# Reshaping a nanobody against a Verrucomicrobiales lipoprotein

A glutamate, flanked by a serine and a valine, sits midway along a strand of the target, a lipoprotein from Verrucomicrobiales. This acidic strand and the loops nearby form the site for a nanobody of 125 residues. Nothing here comes from a binding experiment, since structures and outcomes alike are computed.

Target sequence: MLRLLASLTVCLTLAGCLGSECVNEVSEVLESPDGTKKIVVFSRNCGATTGFNTQASIIETKQKLPDAGGNAFVVDKGTAKVSWKKDGGVAVVFDRGVRVFKKEPAVSGVAIEYREE

Starting nanobody: QVQLVESGGGSVQAGGSLRLSCAASGTISNIHSMGWFRQAPGKEREGVAALFRKTGDTYYADSVKGRFTVSLDNAKNTVYLQMNSLKPEDTALYYCAASSALTISLKRYTGYSYWGQGTQVTVSA

The two are predicted to dock like this:
Amino acid sequence: MLRLLASLTVCLTLAGCLGSECVNEVSEVLESPDGTKKIVVFSRNCGATTGFNTQASIIETKQKLPDAGGNAFVVDKGTAKVSWKKDGGVAVVFDRGVRVFKKEPAVSGVAIEYREE
Amino acid sequence: QVQLVESGGGSVQAGGSLRLSCAASGTISNIHSMGWFRQAPGKEREGVAALFRKTGDTYYADSVKGRFTVSLDNAKNTVYLQMNSLKPEDTALYYCAASSALTISLKRYTGYSYWGQGTQVTVSA
């Protein structure tokens, strides 16, 4: 009983520490025309085994990019072109052949339209 | 028409500091972002640091985070790059750039319409 509890505690603390060592590397920031939101395009590096990836989050203009994965899309094996549309939505054009891990149709009421080129 | 004039480049030993300045003049009311790019011999021009003029929000390349600080003096229409803890890898021609778009790019320089002539920074071991 006591030895099992001690082992679980040690594993939880070690796993927690190791799992928090990711860094977001911003490549592009696009403010919305009305100035209320921004799209942040970035890659997320979690150590030497992290491959190339492209992610994006839609957040409020004054908000700092959270230390988290993209809330809008997450892809690898290519990049994305991102733009604000006149209607207040977002257009995303992926490179042909990207592998999609996340592709949200909307974030915080912002509709997102995706296509591949 | 927008003109950008850089100054403050020079030679310094590793661990040293330099402060670059970029004075903007002309029809600057349409400029939404300003920043610094650099190009070492044989390499592509890369983004270093940039800011949005309206909000003052700043963005940095990972290679310079914690060492470089970009700032803006609105009264003088001058953007600065404070470079601390300089490394030989920071040796490059540093360019001031400006854009009329609501976009900052640290990877692609082609979205910037206005460029300075560049100022050389040389960091010796």
């Amino acid at each position: 009983m006591l030895r099992l509890l001690a082992s679980l505690t040690v594993c939880l603390t070690l796993a927690g520490c190791l799992g928090s060592e990711c860094v977001n590397e911003v490549s592009e920031v696009l403010e919305s025309p009305d100035g209320t939101k921004k799209i942040v395009v970035f890659s997320r590096n979690c150590g030497a085994t992290t491959g190339f990836n492209t992610q994006a989050s839609i957040i409020e203009t004054k908000q700092k990019l959270p230390d988290a994965g993209g809330n809008a899309f997450v892809v690898d094996k290519g990049t994305a072109k991102v733009s604000w549309k006149k209607d207040g939505g977002v257009a995303v054009v992926f490179d042909r052949g990207v592998r999609v891990f996340k592709k949200e149709p909307a974030v915080s009421g912002v509709a997102i339209e995706y296509r591949e080129e | 028409q927008v003109q950008l004039v850089e100054s403050g480049g020079g030679s310094v030993q590793a661990g040293g500091s330099l402060r670059l300045s970029c004075a903007a003049s002309g029809t600057i009311s349409n400029i939404h972002s300003m920043g610094w790019f650099r190009q070492a011999p044989g390499k592509e021009r890369e983004g270093v640091a940039a800011l949005f003029r309206k909000t003052g929000d700043t963005y940095y390349a990972d290679s310079v985070k914690g060492r470089f600080t970009v700032s803006l003096d609105n009264a003088k229409n001058t953007v600065y790059l404070q470079m601390n803890s300089l490394k030989p890898e920071d040796t490059a021609l540093y360019y001031c750039a400006a854009s009329s778009a609501l976009t900052i790019s640290l990877k692609r320089y082609t979205g910037y319409s206005y460029w300075g002539q560049g100022t050389q920074v040389t960091v010796s071991a």

Numbering is sequential along each chain and follows no antibody scheme. In the starting model, the nanobody's CDR3 runs alongside the target strand, with L102, I104 and L106 making backbone hydrogen bonds to target E31, V29 and S27, respectively. Between those target residues lies the central glutamate, E28. From CDR2, F52 and Y59 rest against target V29. Each round makes replacements in the parent sequence, meaning the best design so far, and is judged against it.

## Round 1: T55S

With T55S in CDR2, the nanobody is predicted to bind more tightly. The threonine only grazes target E31 and T61, whereas the serine donates a hydrogen bond to E31. Losing the methyl group may let the hydroxyl approach the carboxylate more easily in this setting. S55 enters the parent sequence.

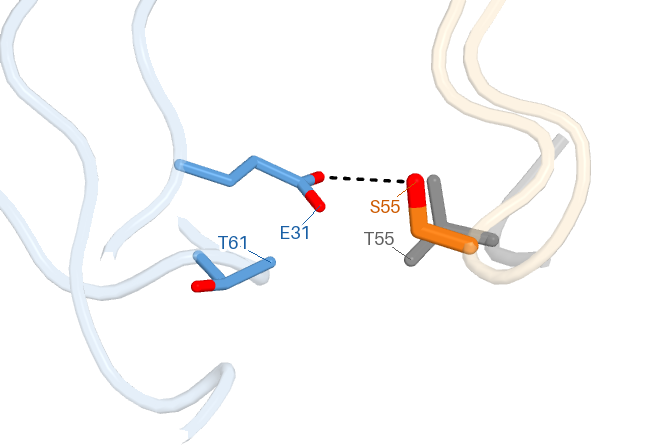
T55S is shown near target E31 and T61, with the old side chain gray, the new one orange and target residues blue. Throughout, dashed lines are the polar contacts of just the one model drawn; a bond that most other predictions lack is treated as absent in the text.

## Round 2: L106R

The CDR3 replacement L106R is expected to reduce affinity sharply. The parent's L106 pairs its backbone with target S27, but the arginine variant cannot be placed reliably on the target. A long, charged side chain may disturb this end of the pairing, though there are no dependable contacts to confirm that. The leucine stays.

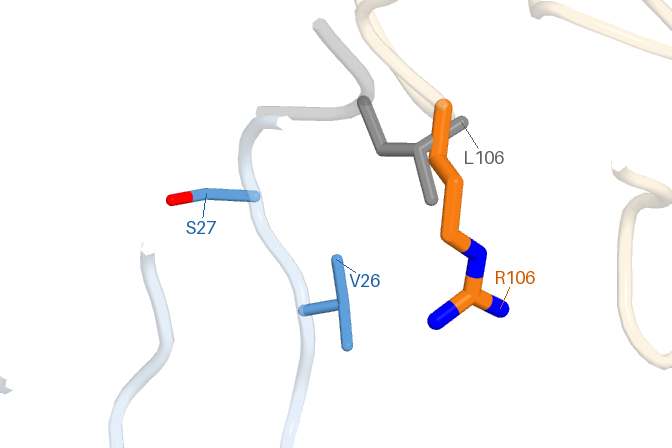
L106R is shown with target V26 and S27.

## Round 3: T103R and S105K

Together, T103R and S105K in CDR3 are expected to enhance affinity. T103 simply lies against target E28. R103 forms a salt bridge with it, touches L30 and hydrogen-bonds to the backbone of target V82. K105 also leans on E28, which the serine only brushed. In CDR2, S55 trades its bond to target E31 for contact with T61.

Positive charge plausibly suits this acidic strand, but the round cannot divide the credit between the replacements. Both are carried forward.

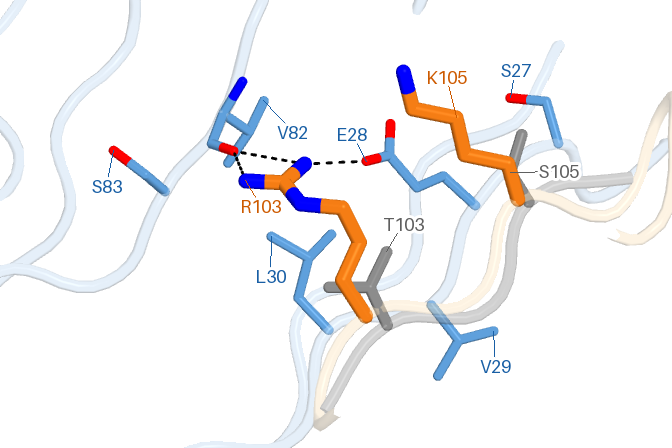
T103R and S105K are shown with target S27, E28, L30 and V82.

## Round 4: F52D and R103Y

A variant carrying F52D in CDR2 and R103Y in CDR3 is predicted to bind far more weakly. Its position on the target is too uncertain to read contacts from. Aspartate puts a charge where F52 covered the nonpolar target V29, and tyrosine cannot reproduce the salt bridge from R103 to target E28. Either could be responsible, and neither is kept.

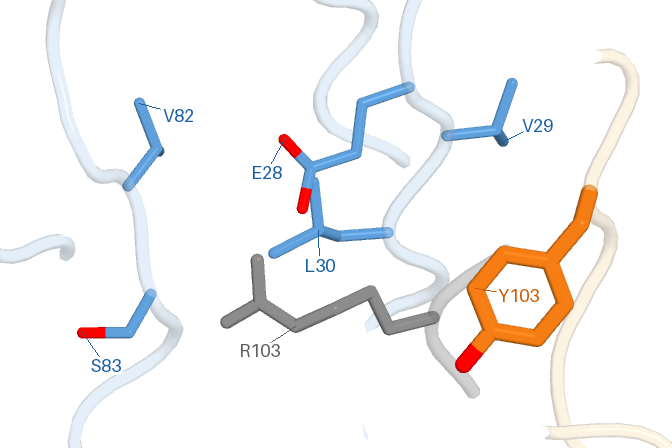
R103Y is shown with target E28, L30 and V82, the variant laid onto the parent's pose.

## Round 5: K54Q and L102W

Pairing K54Q in CDR2 with L102W in CDR3 leaves predicted affinity about the same. K54 touches target G35 and T61, while the glutamine hydrogen-bonds to the backbone of target D34. W102 keeps the leucine's backbone bond to target E31 and its contact with P33, but no longer rests against E31. Both positions may be tolerant, or the effects may cancel. The parent sequence is unchanged.

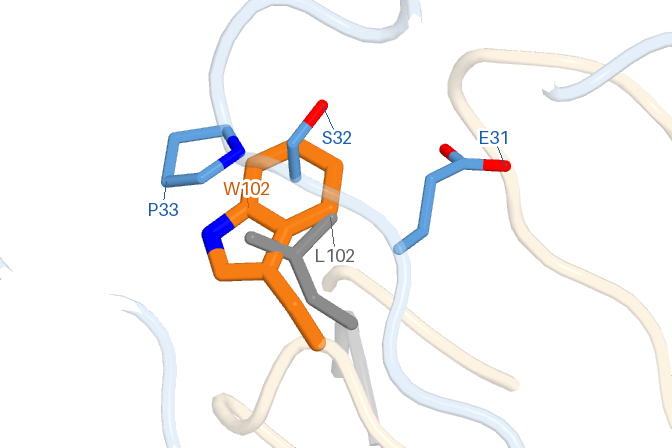
L102W is shown with target E31, S32 and P33.

## Round 6: S55T

Restoring threonine with S55T is expected to make little difference to affinity. The parent's S55 touches target T61, and T55 keeps that contact while adding a hydrogen bond to E31. Threonine can therefore reach the glutamate too, which suggests that the serine's advantage in round 1 depends on the surrounding sequence. S55 remains.

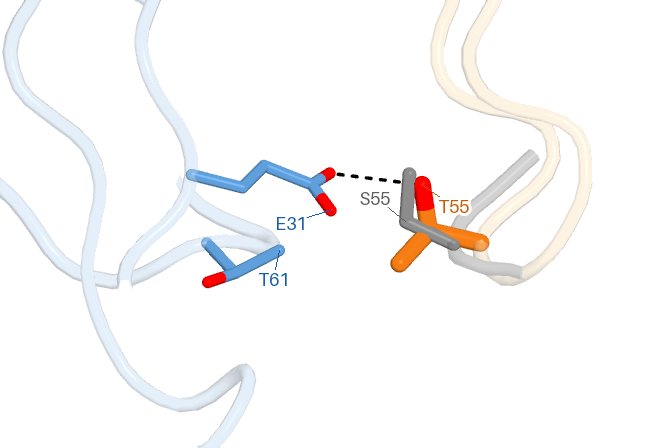
S55T is shown with target E31 and T61, the parent laid onto the new pose.

## Round 7: L106F

The L106F variant is predicted to bind much more weakly. Phenylalanine retains the leucine's contact with target V26 and its backbone bond to S27, and also reaches V29. Elsewhere, the nanobody's D57 loses a salt bridge to target K64. These contacts do not readily explain so large a drop, although the rigid ring may fit less comfortably than leucine. The replacement is dropped.

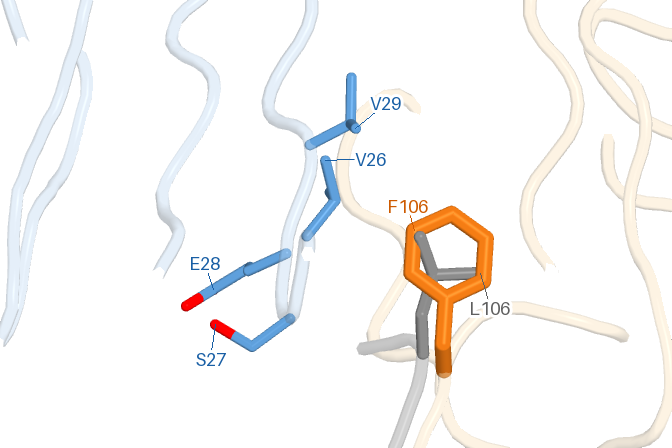
L106F is shown with target V26, S27 and V29.

## Round 8: S55T and I104V

Combining S55T with the CDR3 replacement I104V is expected to reduce affinity greatly. No trustworthy arrangement of the complex emerges. Since S55T alone changes little in this same parent, suspicion falls on I104V or on the combination. I104 pairs its backbone with target V29, and its extra carbon relative to valine may help hold the loop in shape. Neither replacement is adopted.

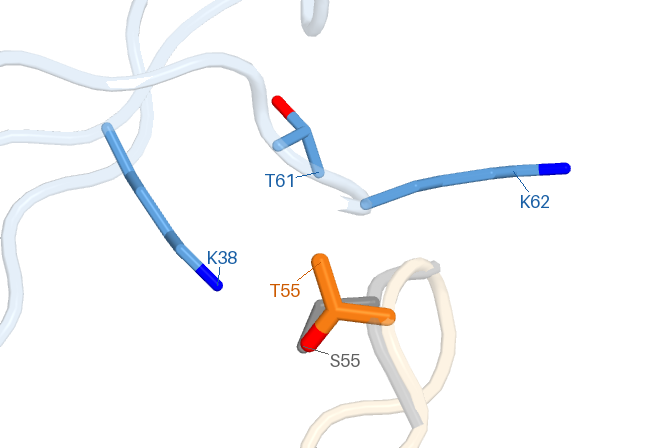
S55T is shown with target K38, T61 and K62, the variant laid onto the parent's pose.

## Round 9: D57Q

D57Q, in CDR2, yields a design predicted to bind more tightly. The aspartate's salt bridges to target K38 and K64 disappear, and the glutamine lies against target T61 and K62. Around it, the nanobody regains contact between F52 and target E31, along with hydrogen bonds from S55 to E31 and from Y59 to target K38.

The starting model has D57 close to the like charge of E31, so a neutral amide may let CDR2 settle beside that glutamate, outweighing the lost salt bridges. Q57 joins the parent sequence.

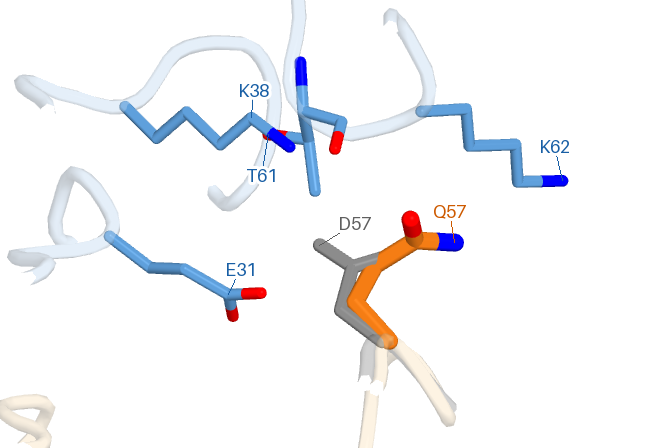
D57Q is shown with target E31, K38, T61 and K62, the parent laid onto the new pose.

## Round 10: R103N

R103N is expected to reduce affinity substantially. Asparagine still touches target E28 and L30 and hydrogen-bonds to E28, but the salt bridge and the bond to the V82 backbone are gone. A short, neutral side chain appears to be a poor substitute for arginine's charge and reach. R103 is retained.

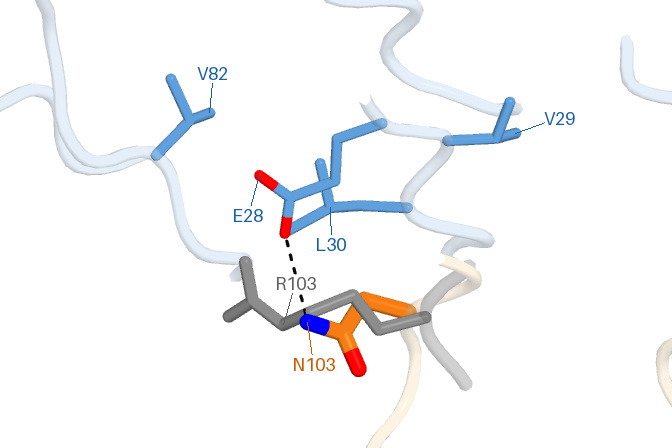
R103N is shown with target E28, L30 and V82.

## Round 11: Y59M

With Y59M in CDR2, predicted binding is essentially unchanged. The tyrosine covers target V29 and hydrogen-bonds to K38, whereas methionine lies against target V26 and S27. The nanobody's L106 also loses its contact with V26 and its backbone bond to S27. The methionine's new contacts may offset these losses. The parent keeps Y59.

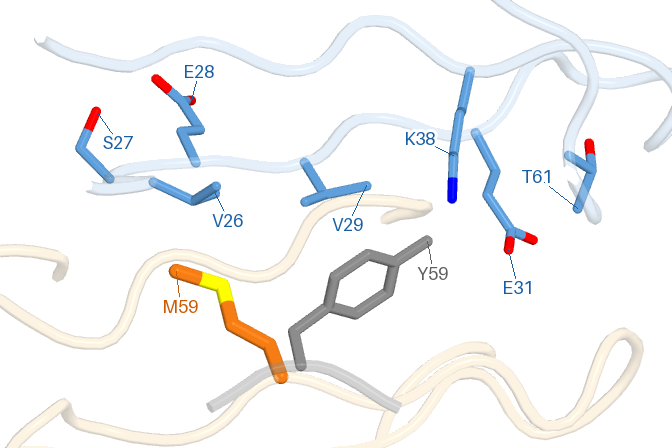
Y59M is shown with target V26, S27, V29 and K38.

## Round 12: K105R

K105R is expected neither to enhance nor to reduce affinity appreciably. Both side chains rest against target E28, and the arginine adds a salt bridge to it. With the nanobody's R103 already paired to that carboxylate, another partner may have little to add. K105 stays.

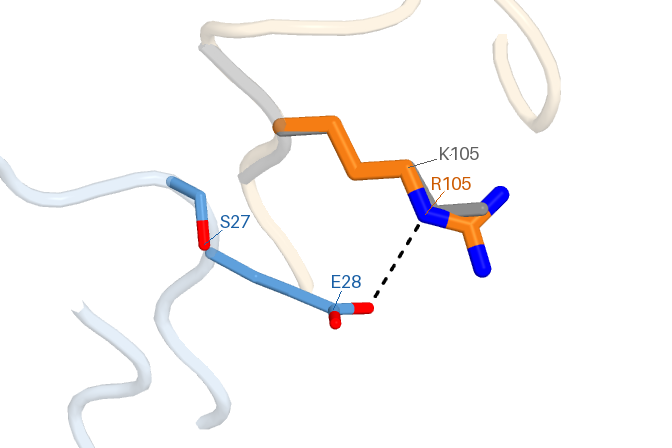
K105R is shown with target S27 and E28.

## Round 13: R103T

Returning to the starting residue with R103T gives a nanobody predicted to bind far more weakly. Threonine preserves contact with target E28 and L30 but makes neither the salt bridge nor the hydrogen bond to the V82 backbone. Because K105 is still present, this variant isolates the arginine and suggests that it accounts for much of the gain in round 3. The parent sequence stands.

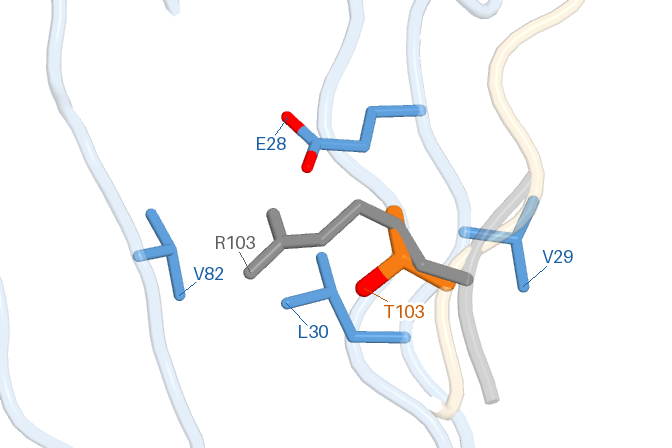
R103T is shown with target E28, L30 and V82.

## Round 14: S55Y

S55Y is expected to reduce affinity. The tyrosine lies against target G35 and T61, giving up the serine's hydrogen bond to E31. Given that serine and threonine can each make that bond, the position seems to suit a small hydroxyl side chain better than a ring that holds its hydroxyl farther out. S55 is kept.

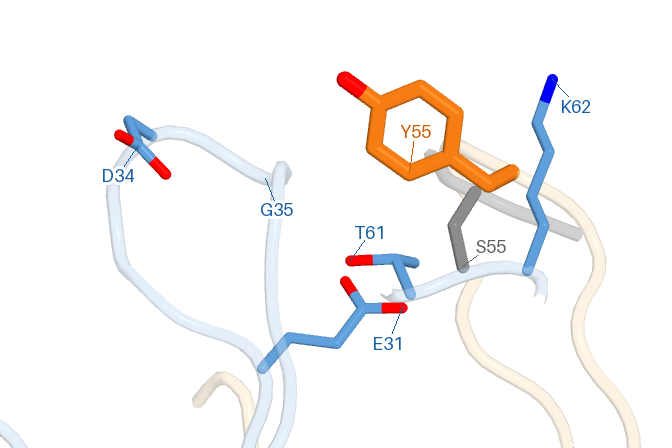
S55Y is shown with target E31, G35 and T61.

## Round 15: R103Y and K105R

With both R103Y and K105R, the design is predicted to bind much more weakly. Y103 touches target L30 but loses the arginine's links to E28 and V82. R105 forms a salt bridge with E28, while the nanobody's K107 loses its own with target E25. K105R alone has little effect, so the tyrosine is the likely cause, and a salt bridge from position 105 apparently cannot compensate. Both replacements are set aside.

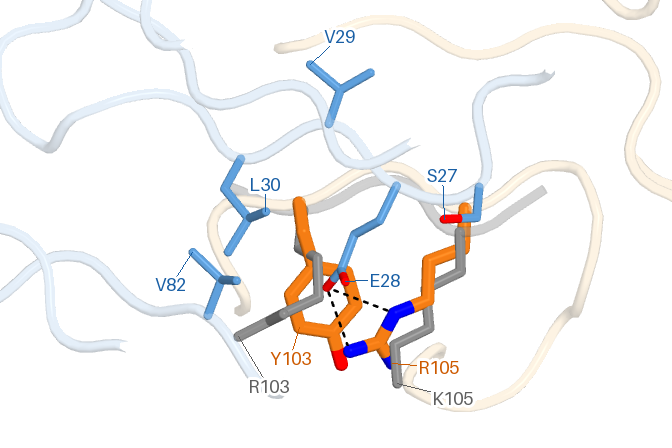
R103Y and K105R are shown with target E28, L30 and V82.

## Round 16: L106S

L106S is expected to reduce affinity markedly. Serine keeps the backbone pairing with target S27 and adds hydrogen bonds to the backbone of V26 and S27, but the leucine's nonpolar contact with V26 is lost. The nanobody's R103 also sits less closely against target E28. Taken with the arginine and phenylalanine variants, this suggests that the position needs leucine's shape as well as its hydrophobicity. L106 remains.

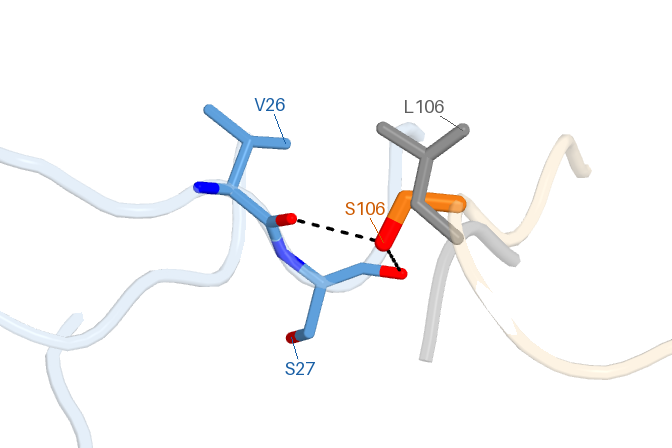
L106S is shown with target V26 and S27.

## The resulting design

The best design is the one from round 9, carrying T55S, D57Q, T103R and S105K. It is predicted to bind far more tightly than the starting nanobody, and its interface is modelled with confidence.

Final sequence: QVQLVESGGGSVQAGGSLRLSCAASGTISNIHSMGWFRQAPGKEREGVAALFRKSGQTYYADSVKGRFTVSLDNAKNTVYLQMNSLKPEDTALYYCAASSALRIKLKRYTGYSYWGQGTQVTVSA

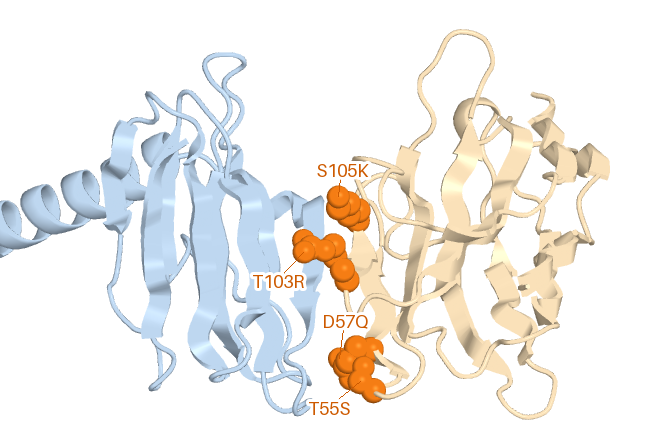
The whole final complex is shown with the target pale blue, the nanobody pale orange and the side chains that differ from the start as orange spheres.

## What the target wants from a binder

The predictions favor a CDR3 that pairs with the target strand from S27 to E31, through the backbone of nanobody positions 102, 104 and 106. The clearest side-chain preferences are arginine at 103, spanning target E28 and the V82 backbone, and leucine at 106, beside target V26. Isoleucine is the safer choice at 104, although valine appears only in combination. Lysine and arginine serve about equally at 105.

In CDR2, the models favor a small hydroxyl side chain at 55 near target E31 and neutral glutamine over aspartate at 57. Position 59 accepts tyrosine or methionine, and F52 provides nonpolar cover for target V29, though it is never replaced alone.

The choices to avoid are neutral substitutes for R103, a charged, aromatic or small polar residue at 106, and a bulky ring at 55. Added hydrogen bonds or salt bridges do not by themselves improve predicted affinity here, where the position and fit of a side chain appear to matter more.